# An antibody Fv against an MbtH protein

The starting Fv covered a mixed surface on an MbtH protein from Pseudonocardiaceae: acidic side chains, a pair of histidines, and a proline-containing stretch near the C-terminus.

Target sequence: MNTMTRFLRTEQTMAFPHGRLIASHDGVNFVLAPDGWDRLAGARPRHAMLVSREDAEDWCEREGWDLHLLDEVPATS

Starting Fv: VH: QVQLVQSGAEVKKPGASVKVSCKASGYTFTNDRMNWMRQAPGQGLEWMGWIFPRNGYTTYADKFQGRVTFTLDTSISTAYMELSRLRSDDTAVYYCARLVFRPSEDSSYWGQGTLVTVSS VL: DVVMTQSPLSLPVTLGQPASISCRSSQSLLFVSGHNSLHWYLQKPGQSPQLLIYLASNRASGVPDRFSGSGSGTDFTLKISRVEAEDVGVYYCMQQLFKLATFGQGTKLEIK

The two are predicted to dock like this:
């Protein structure tokens, strides 16, 4: 299956002033954490905004995260 | 280049705690997770968890949850593993390791191991 | 948790002959990128483990080309085209897909 991975950024909050990154693939959502991707139990946050791969990379660099994590999203079976 | 040097062997009694250190050099300590593994005599490798030095985030294997604590001293590029309420079956060689698996970057550096012996 | 199952657990081999070790995971180890989070280690007697193969099929730096890895998803194989005396030790597969890592039981390779 050639389903595209989508990246999203959540709304800013006090805890996350630049939001968080979400990876969405085949109906499954992961949120980026320091040690990789955490699977979200439910649907993605309704107010998360789609971002390009390039915007996701820029986010990682600004926040001090390894941008290669964007290539390590688990493929769900 | 990359080196992980661990503290020396320890002998402990059941019920005690042990703290193993792992001093890193040759790379930027805060850039990669530090993994901890152990290996009981004659047995296979067992993953215990990791800590991400940039922010101190930890993940522990279920078996060790509640008994193990990973900590850091970033000023000296050193990670620590503390295991409490020791039992005789905690006798093992304990390893720290920097594990990076990317298509453009293959690095796996292990400490020399620290033998912890738990006996009464 | 992801269970990693190796076979065989004991592998006596004649020098110069090929060897093959299987690793099976209880869940797919595939990233959306197409790489698999499956790695092979060799632990020689008295030593720390050393990386042989990463992401299922890439030889680690300094590893001879007689070692190769293959497989995808749940089934993986390490092959040694011609076993040498220095290949003696215990071979482990390892996964680290969902933040947690799991080793296989190990395969002890011996020269018979």
């Amino acid at each position: 299956m050639n389903t595209m991975t989508r990246f999203l950024r959540t709304e800013q909050t006090m805890a996350f002033p630049h939001g968080r990154l979400i990876a969405s693939h085949d109906g499954v959502n992961f949120v980026l954490a320091p040690d990789g991707w955490d699977r979200l139990a439910g649907a993605r946050p309704r107010h998360a905004m789609l971002v390009s791969r390039e915007d996701a990379e820029d986010w990682c660099e600004r926040e001090g995260w390894d941008l290669h994590l964007l290539d390590e999203v688990p493929a769900t079976s | 280049q990359v080196q992980l040097v661990q503290s020396g062997a320890e002998v402990k009694k059941p019920g005690a705690s042990v703290k193993v250190s792992c001093k890193a050099s040759g790379y930027t300590f805060t850039n990669d997770r530090m993994n901890w593994m152990r290996q009981a005599p004659g047995q296979g490798l067992e993953w215990m968890g990791w800590i991400f030095p940039r922010n101190g985030y930890t993940t522990y294997a279920d078996k060790f949850q509640g008994r193990v604590t990973f900590t850091l001293d970033t000023s000296i590029s050193t990670a620590y593993m503390e295991l409490s309420r020791l039992r005789s079956d905690d006798t093992a060689v304990y390893y720290c390791a920097r594990l990076v698996f990317r298509p453009s970057e293959d690095s796996s550096y292990w400490g020399q191991g620290t033998l912890v012996t738990v006996s009464s | 948790d992801v269970v990693m199952t190796q076979s065989p657990l004991s592998l006596p081999v004649t020098l110069g002959q090929p060897a093959s070790i299987s690793c099976r995971s209880s869940q797919s180890l595939l990233f959306v990128s197409g790489h698999n989070s499956l790695h092979w280690y060799l632990q020689k007697p008295g030593q720390s483990p050393q990386l042989l193969i990463y992401l299922a099929s890439n030889r680690a730096s300094g590893v001879p080309d007689r070692f190769s890895g293959s497989g995808s998803g749940t089934d993986f194989t390490l092959k040694i085209s011609r076993v040498e005396a220095e290949d003696v030790g215990v071979y482990y597969c390892m996964q680290q897909l969902f933040k947690l890592a799991t080793f296989g039981q190990g395969t002890k390779l011996e020269i018979k």

All structures and outcomes here were computed by a predictive model, not measured in an assay. Each candidate was built on the incumbent, the best design so far, and compared with it. Binder residues are marked VH or VL, and unmarked residues belong to the target. Numbering is sequential along each chain.

## CDR-L1 and the C-terminal stretch

VH S107Y with VL F31Y, V32T and S33T was expected to improve binding. VL Thr32 kept valine's packing against His25, Val73 and Ala75 and its backbone hydrogen bond to Val73, while adding a hydrogen bond to Thr5. Threonine offers a hydroxyl on a valine-like shape, a plausible benefit, though not isolated here. VL Tyr31 still rested on Glu72, and the other two positions made little or no contact. This candidate became the incumbent.

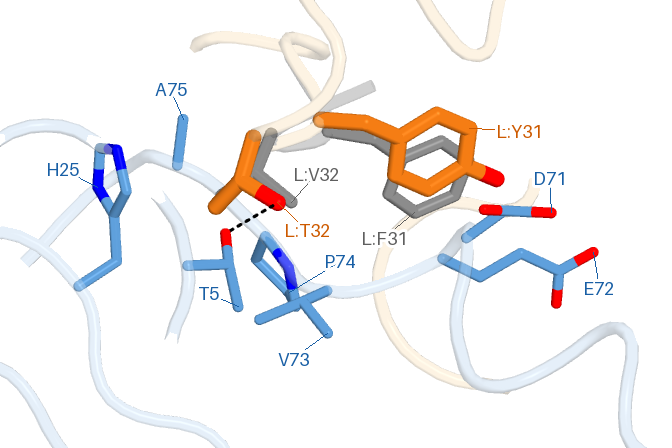
VL V32T and F31Y near Thr5, His25 and Glu72, with old side chains gray, new ones orange and target residues blue. In every panel, a dashed line is a polar contact in that particular model; some don't hold up in repeat predictions, and the text doesn't count them.

## The surface from Glu61 to Glu72

With VH F52N and E105S and VL Q96R in place, predicted binding was weaker than the incumbent's. VL Arg96 gained a salt bridge to Glu72, but VH Asn52 gave up phenylalanine's packing on Trp65 and Asp66, and VH Ser105 lost a faint contact with His68. The new charge pair was apparently not enough in this combination.

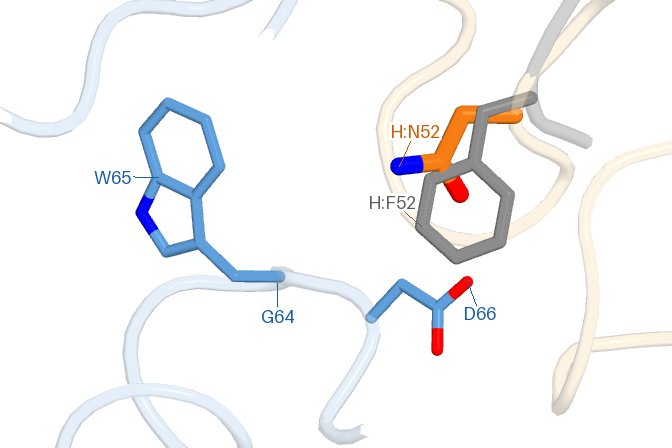
VH F52N beside Gly64, Trp65 and Asp66.

With VH R54N and R102V and VL T33H and L97K, modelled binding came out far weaker. The complex could not be placed reliably. In the incumbent, VH Arg102 hydrogen-bonded to His68, VH Arg54 lay against Gly64 and VL Leu97 against Pro74. Valine cannot make a side-chain hydrogen bond, and lysine may suit the nonpolar proline poorly.

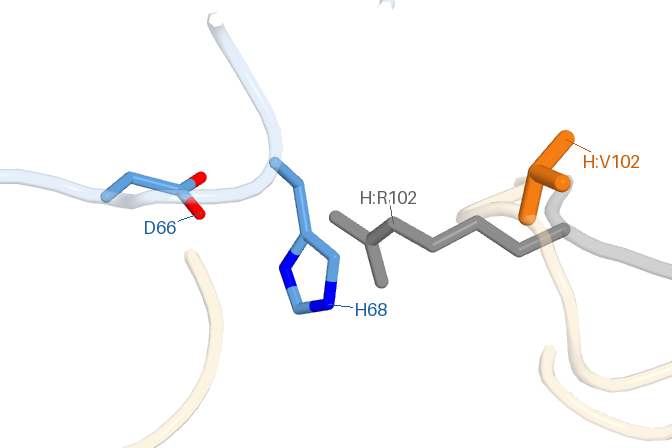
VH R102V near Asp66 and His68, laid onto the incumbent's pose.

Following VH N31R, E105S and D106S and VL Q96R, the complex showed improved predicted binding. Glu72 gained a salt bridge from VL Arg96 and a hydrogen bond from VH Ser105. Elsewhere, VH Phe101 settled against Asp66 and His68, and VH Arg54 bonded to the Glu61 backbone. VH Arg31 and VH Ser106 made no lasting contact, but a more positive binder plausibly suited this acidic surface. All four mutations were carried forward.

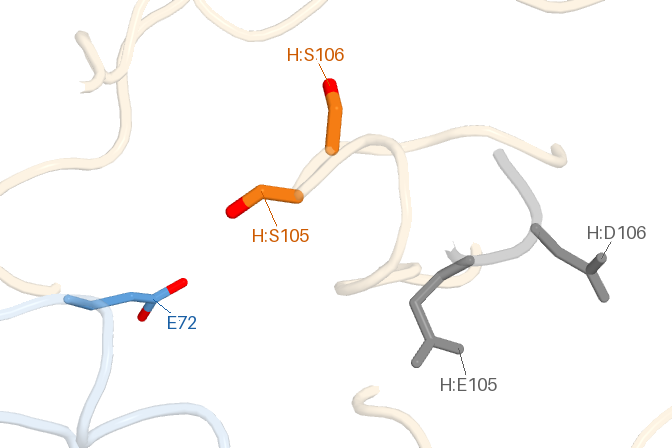
VH E105S and D106S near Glu72, with the previous binder laid onto the new pose.

Per the model, VH F52Y, Y57R and F101Y probably lowered affinity sharply. VH Tyr52 still met Asp66, but VH Arg57 left Pro34 and Asp35 for Trp65, and VH Tyr101 kept His68 while losing Asp66 and Glu72. Either loss of packing could have mattered, and extra positive charge did not rescue the candidate.

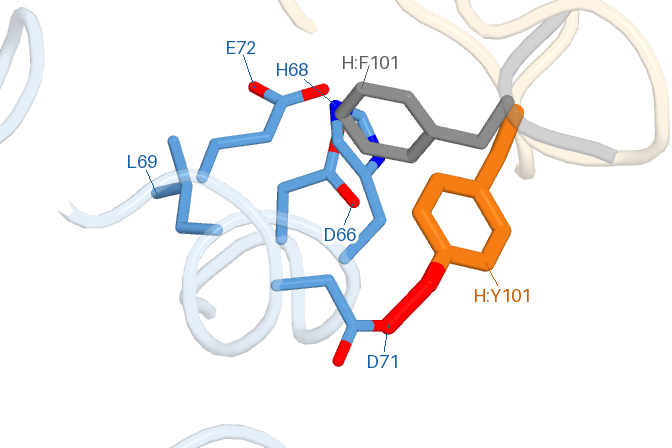
VH F101Y among Asp66, His68 and Glu72.

## The light-chain loops and their heavy-chain neighbors

VL Y31L, T32V and K99R were expected to weaken binding greatly. VL Val32 lost the hydrogen bond to Thr5, and VH Ser105 lost its bond to Glu72. VL Leu31 still touched Glu72, while VL Arg99 kept the salt bridges to Asp35 and Asp38 but no longer met Gly36. The missing hydrogen bonds may explain part of the drop.

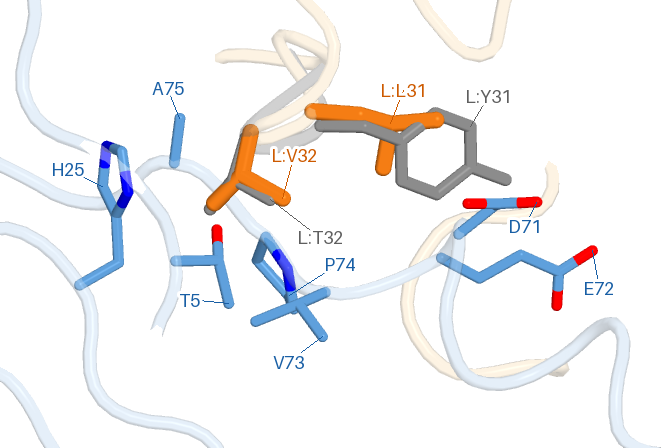
VL T32V and Y31L near Thr5, Glu72 and Val73.

With VH F52L and VL Y31L, T32V and T33S in place, computed binding was weaker. The Thr5 hydrogen bond disappeared again. VH Leu52 only grazed Gly64, where phenylalanine had rested on Asp66, and VH Arg54 lost its bond to the Glu61 backbone. The cost could have arisen on either chain.

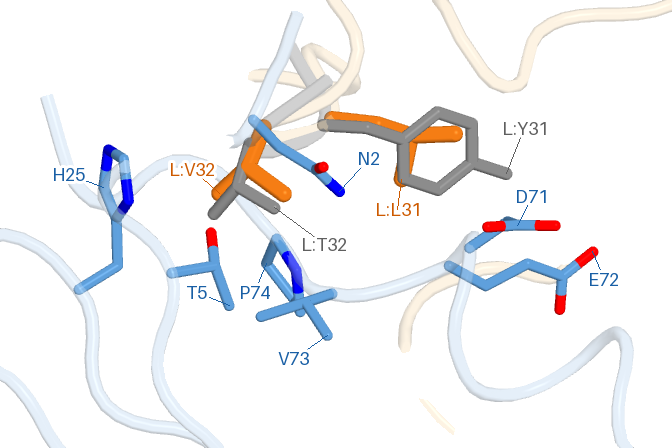
VL T32V and Y31L with Asn2, Thr5, His25 and Glu72.

With VH R54Y and F101D and VL L97G and K99N, predicted binding came out far weaker. No dependable arrangement emerged. The mutations removed the charges that had paired with Glu61, Asp35 and Asp38, along with the leucine on Pro74. They also put an aspartate where VH Phe101 had met Asp66 and Glu72, possibly inviting repulsion.

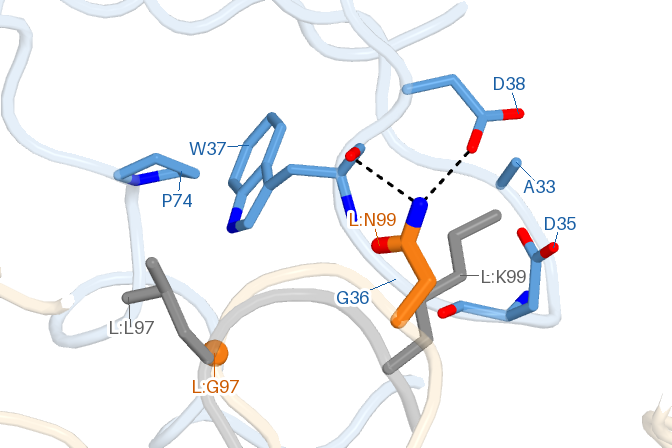
VL K99N and L97G near Asp35, Asp38 and Pro74.

Following VH F52V and F101L and VL G34L, the modelled complex showed severely impaired binding. Its geometry was uncertain, so the new contacts were unknown. Both phenylalanines had lain against Asp66, and smaller aliphatic groups may have fitted less well. VL Gly34 had made no stable contact, though glycine can matter for loop shape.

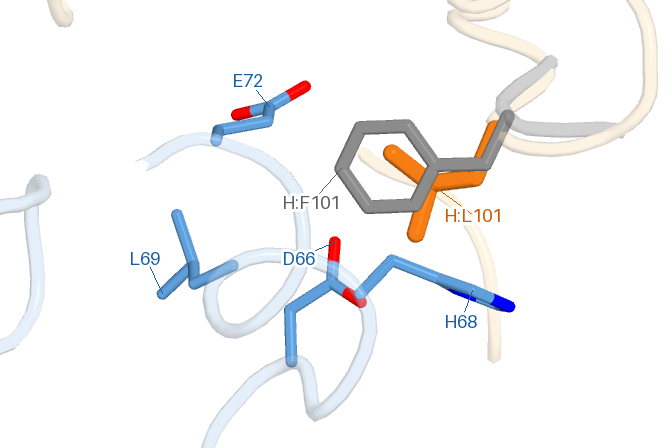
VH F101L near Asp66, His68 and Glu72, laid onto the incumbent's pose.

According to the model, VL Y31L, T32V, R96Y and F98M probably reduced affinity greatly. VL Met98 kept Pro74 and added Trp37, but the Thr5 hydrogen bond and Glu72 salt bridge were gone. VH Phe101 also came away from Asp66, His68 and Glu72, suggesting that light-chain changes could unsettle heavy-chain packing.

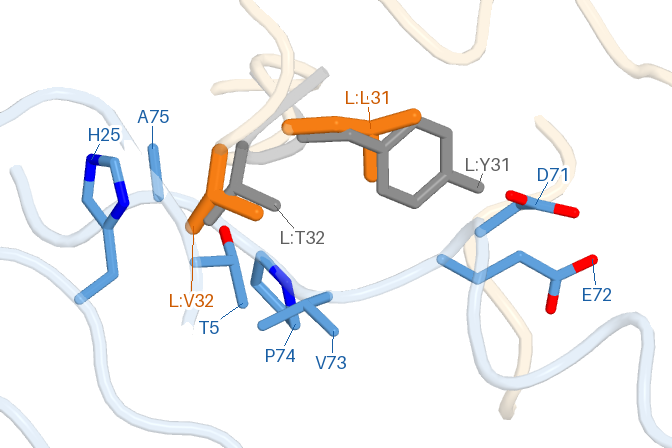
VL T32V and Y31L beside Thr5, His25 and Glu72.

## CDR-H2 and the acidic patches

VH R33H, R54K and T59K with VL T32S were expected to weaken binding substantially. The model found no trustworthy pose. Even conservative swaps may have been costly: lysine might not reproduce VH Arg54's hold on both the side chain and backbone of Glu61, and serine lacks the methyl group of VL Thr32, which had nestled against His25, Val73 and Ala75.

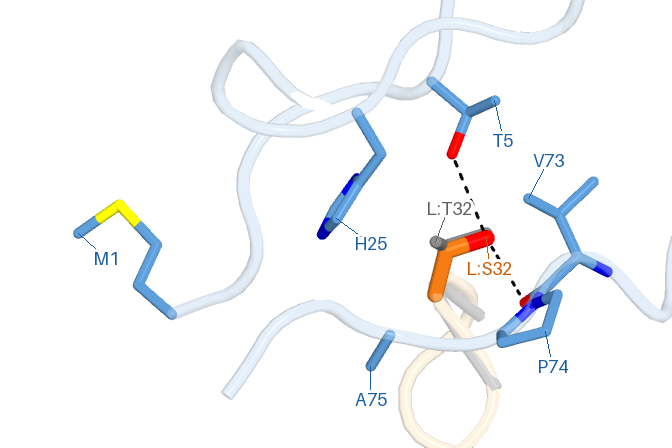
VL T32S among Thr5, His25, Val73 and Ala75.

With VH F52R and VL G34F, R96I and L97I in place, predicted binding was much weaker. The binder's position was unresolved. Isoleucine could not replace VL Arg96's salt bridge to Glu72, although disturbed packing at Asp66 or Pro74 might also have contributed.

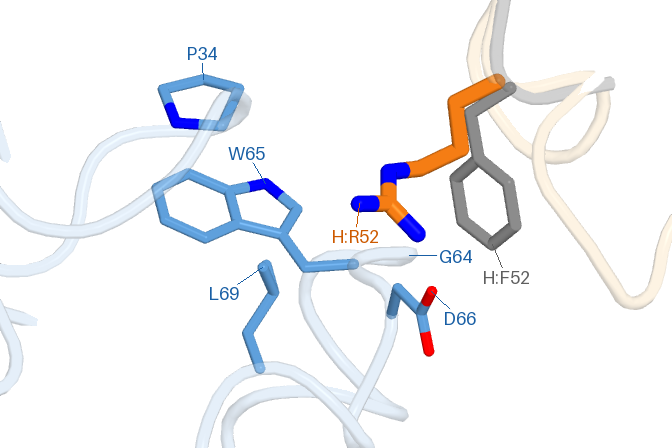
VH F52R near Gly64, Trp65 and Asp66, laid onto the incumbent's pose.

With VH R54G and VL Y31F and K99R, computed binding came out far weaker. VH Gly54 lost both links to Glu61, and VL Arg99 touched Asp35, Gly36 and Leu69 without forming lysine's salt bridges. VL Phe31 stayed on Glu72, so the lost charge pairs seemed the likelier cause.

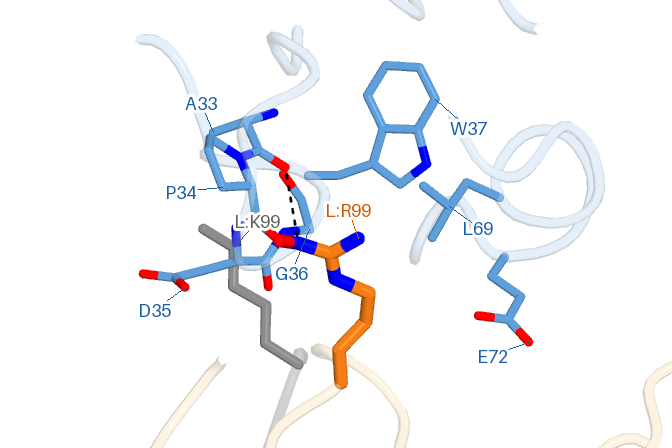
VL K99R near Asp35, Gly36 and Leu69.

## The faces around Pro74 and Pro34

Following VH F101P and VL Y31L and F98H, the complex showed greatly impaired predicted binding. VH Pro101 retained only His68, and VL His98 no longer held Pro74, while VL Leu31 remained on Glu72. Phenylalanine offers proline a broad nonpolar face, which the smaller, more polar histidine may have failed to supply.

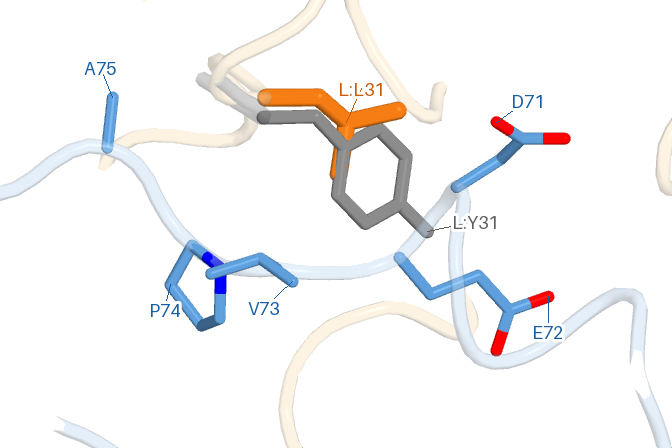
VL Y31L beside Glu72, Val73 and Pro74.

Per the model, VH Y57E with VL T33R and R96Y probably cut affinity steeply. No reliable structure resulted. VH Tyr57 had covered Pro34 and Asp35, where glutamate could be repelled, and Glu72 was again deprived of its arginine partner.

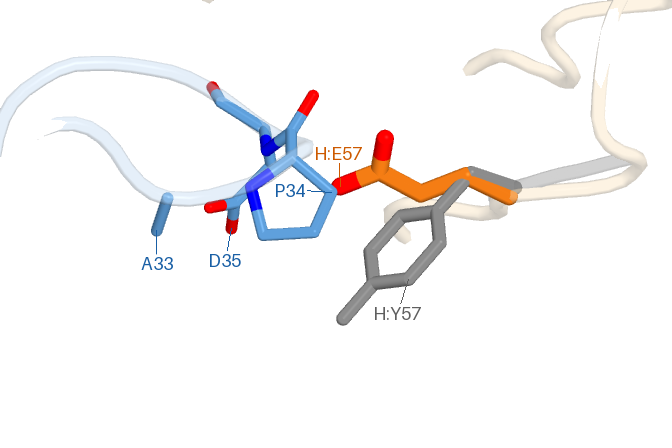
VH Y57E near Pro34 and Asp35, laid onto the incumbent's pose.

VH Y57V with VL T33F, G34Y and R96N was expected to weaken binding severely. Its placement was also uncertain. Losing the ring on Pro34 and the salt bridge to Glu72 may have hurt, as may the added bulk in CDR-L1.

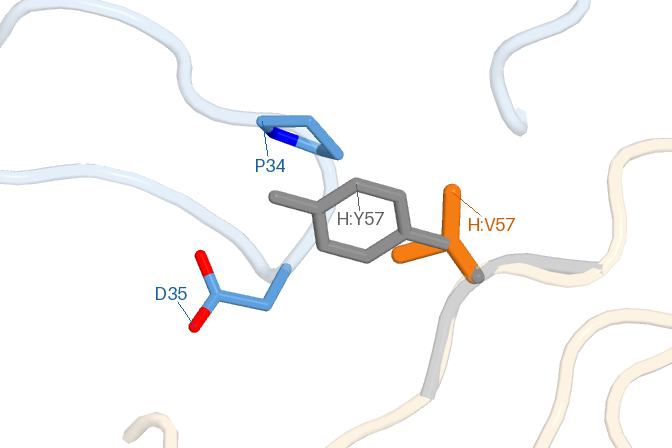
VH Y57V beside Pro34 and Asp35, laid onto the incumbent's pose.

With VH F52N and G56R and VL Y31F in place, predicted binding was stronger than the incumbent's. VH Asn52 exchanged packing on Asp66 for a hydrogen bond to the Gly64 backbone. VH Arg56 had no regular partner, and VL Phe31 stayed on Glu72. VH Arg54 lost its Glu61 backbone bond but gained a salt bridge to Asp66, VH Arg31 paired with Glu61, and VH Trp50 reached Trp65. VH F52N had also appeared in a weaker candidate, so its value may have depended on its neighbors. All three mutations were kept.

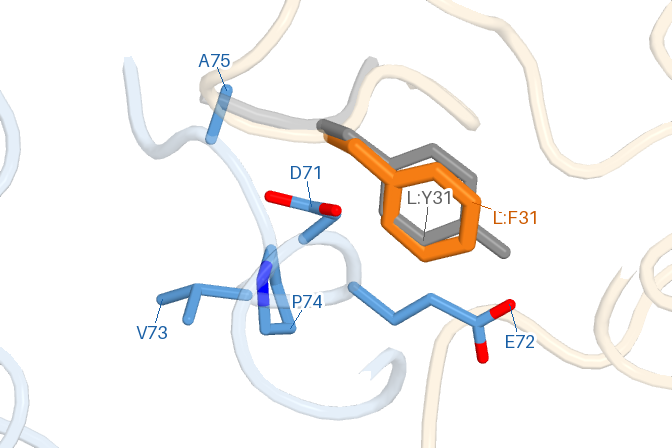
VL Y31F near Asp71, Glu72 and Pro74.

## The whole interface

That last candidate was the best overall, with far stronger predicted binding than the start. It carried VH N31R, F52N, G56R, E105S, D106S and S107Y, and VL V32T, S33T and Q96R.

Final Fv: VH: QVQLVQSGAEVKKPGASVKVSCKASGYTFTRDRMNWMRQAPGQGLEWMGWINPRNRYTTYADKFQGRVTFTLDTSISTAYMELSRLRSDDTAVYYCARLVFRPSSSYSYWGQGTLVTVSS VL: DVVMTQSPLSLPVTLGQPASISCRSSQSLLFTTGHNSLHWYLQKPGQSPQLLIYLASNRASGVPDRFSGSGSGTDFTLKISRVEAEDVGVYYCMQRLFKLATFGQGTKLEIK

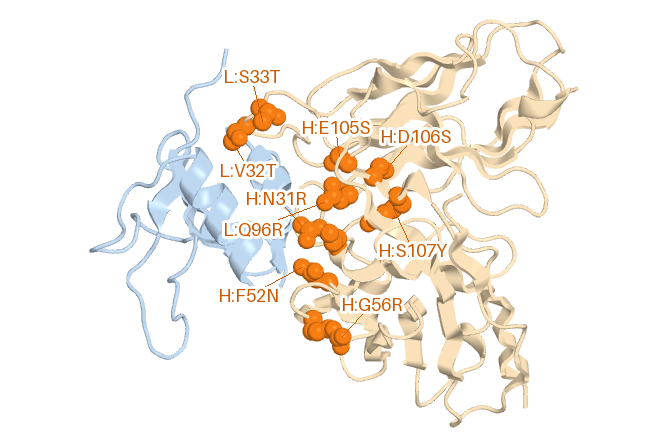
The final complex, with the target pale blue, the binder pale orange and side chains that differ from the start as orange spheres.

The predictions favored positive side chains placed against the target's acids: VH Arg31 at Glu61, VH Arg54 at Glu61 and Asp66, VH Arg102 at Asp71, VL Arg96 at Glu72, and VL Lys99 at Asp35 and Asp38. Small polar groups supplied hydrogen bonds, from VL Thr32 to Thr5, VH Ser105 to Glu72 and VH Asn52 to Gly64, while the CDR-L1 backbone held Val73 and Ala75. Aromatic or nonpolar groups provided the packing, with VH Trp50 and VH Tyr57 around Trp65, VH Phe101 across Asp66 and His68, VL Phe31 on Glu72, and VL Leu97 and VL Phe98 on Pro74.

Because mutations always came in groups, preferences at single positions remain inferences. The predictions disfavored candidates that removed those salt bridges, introduced acids beside target acids, or replaced VL Thr32, VH Tyr57, VH Phe101 or the aromatic ring at VL position 31.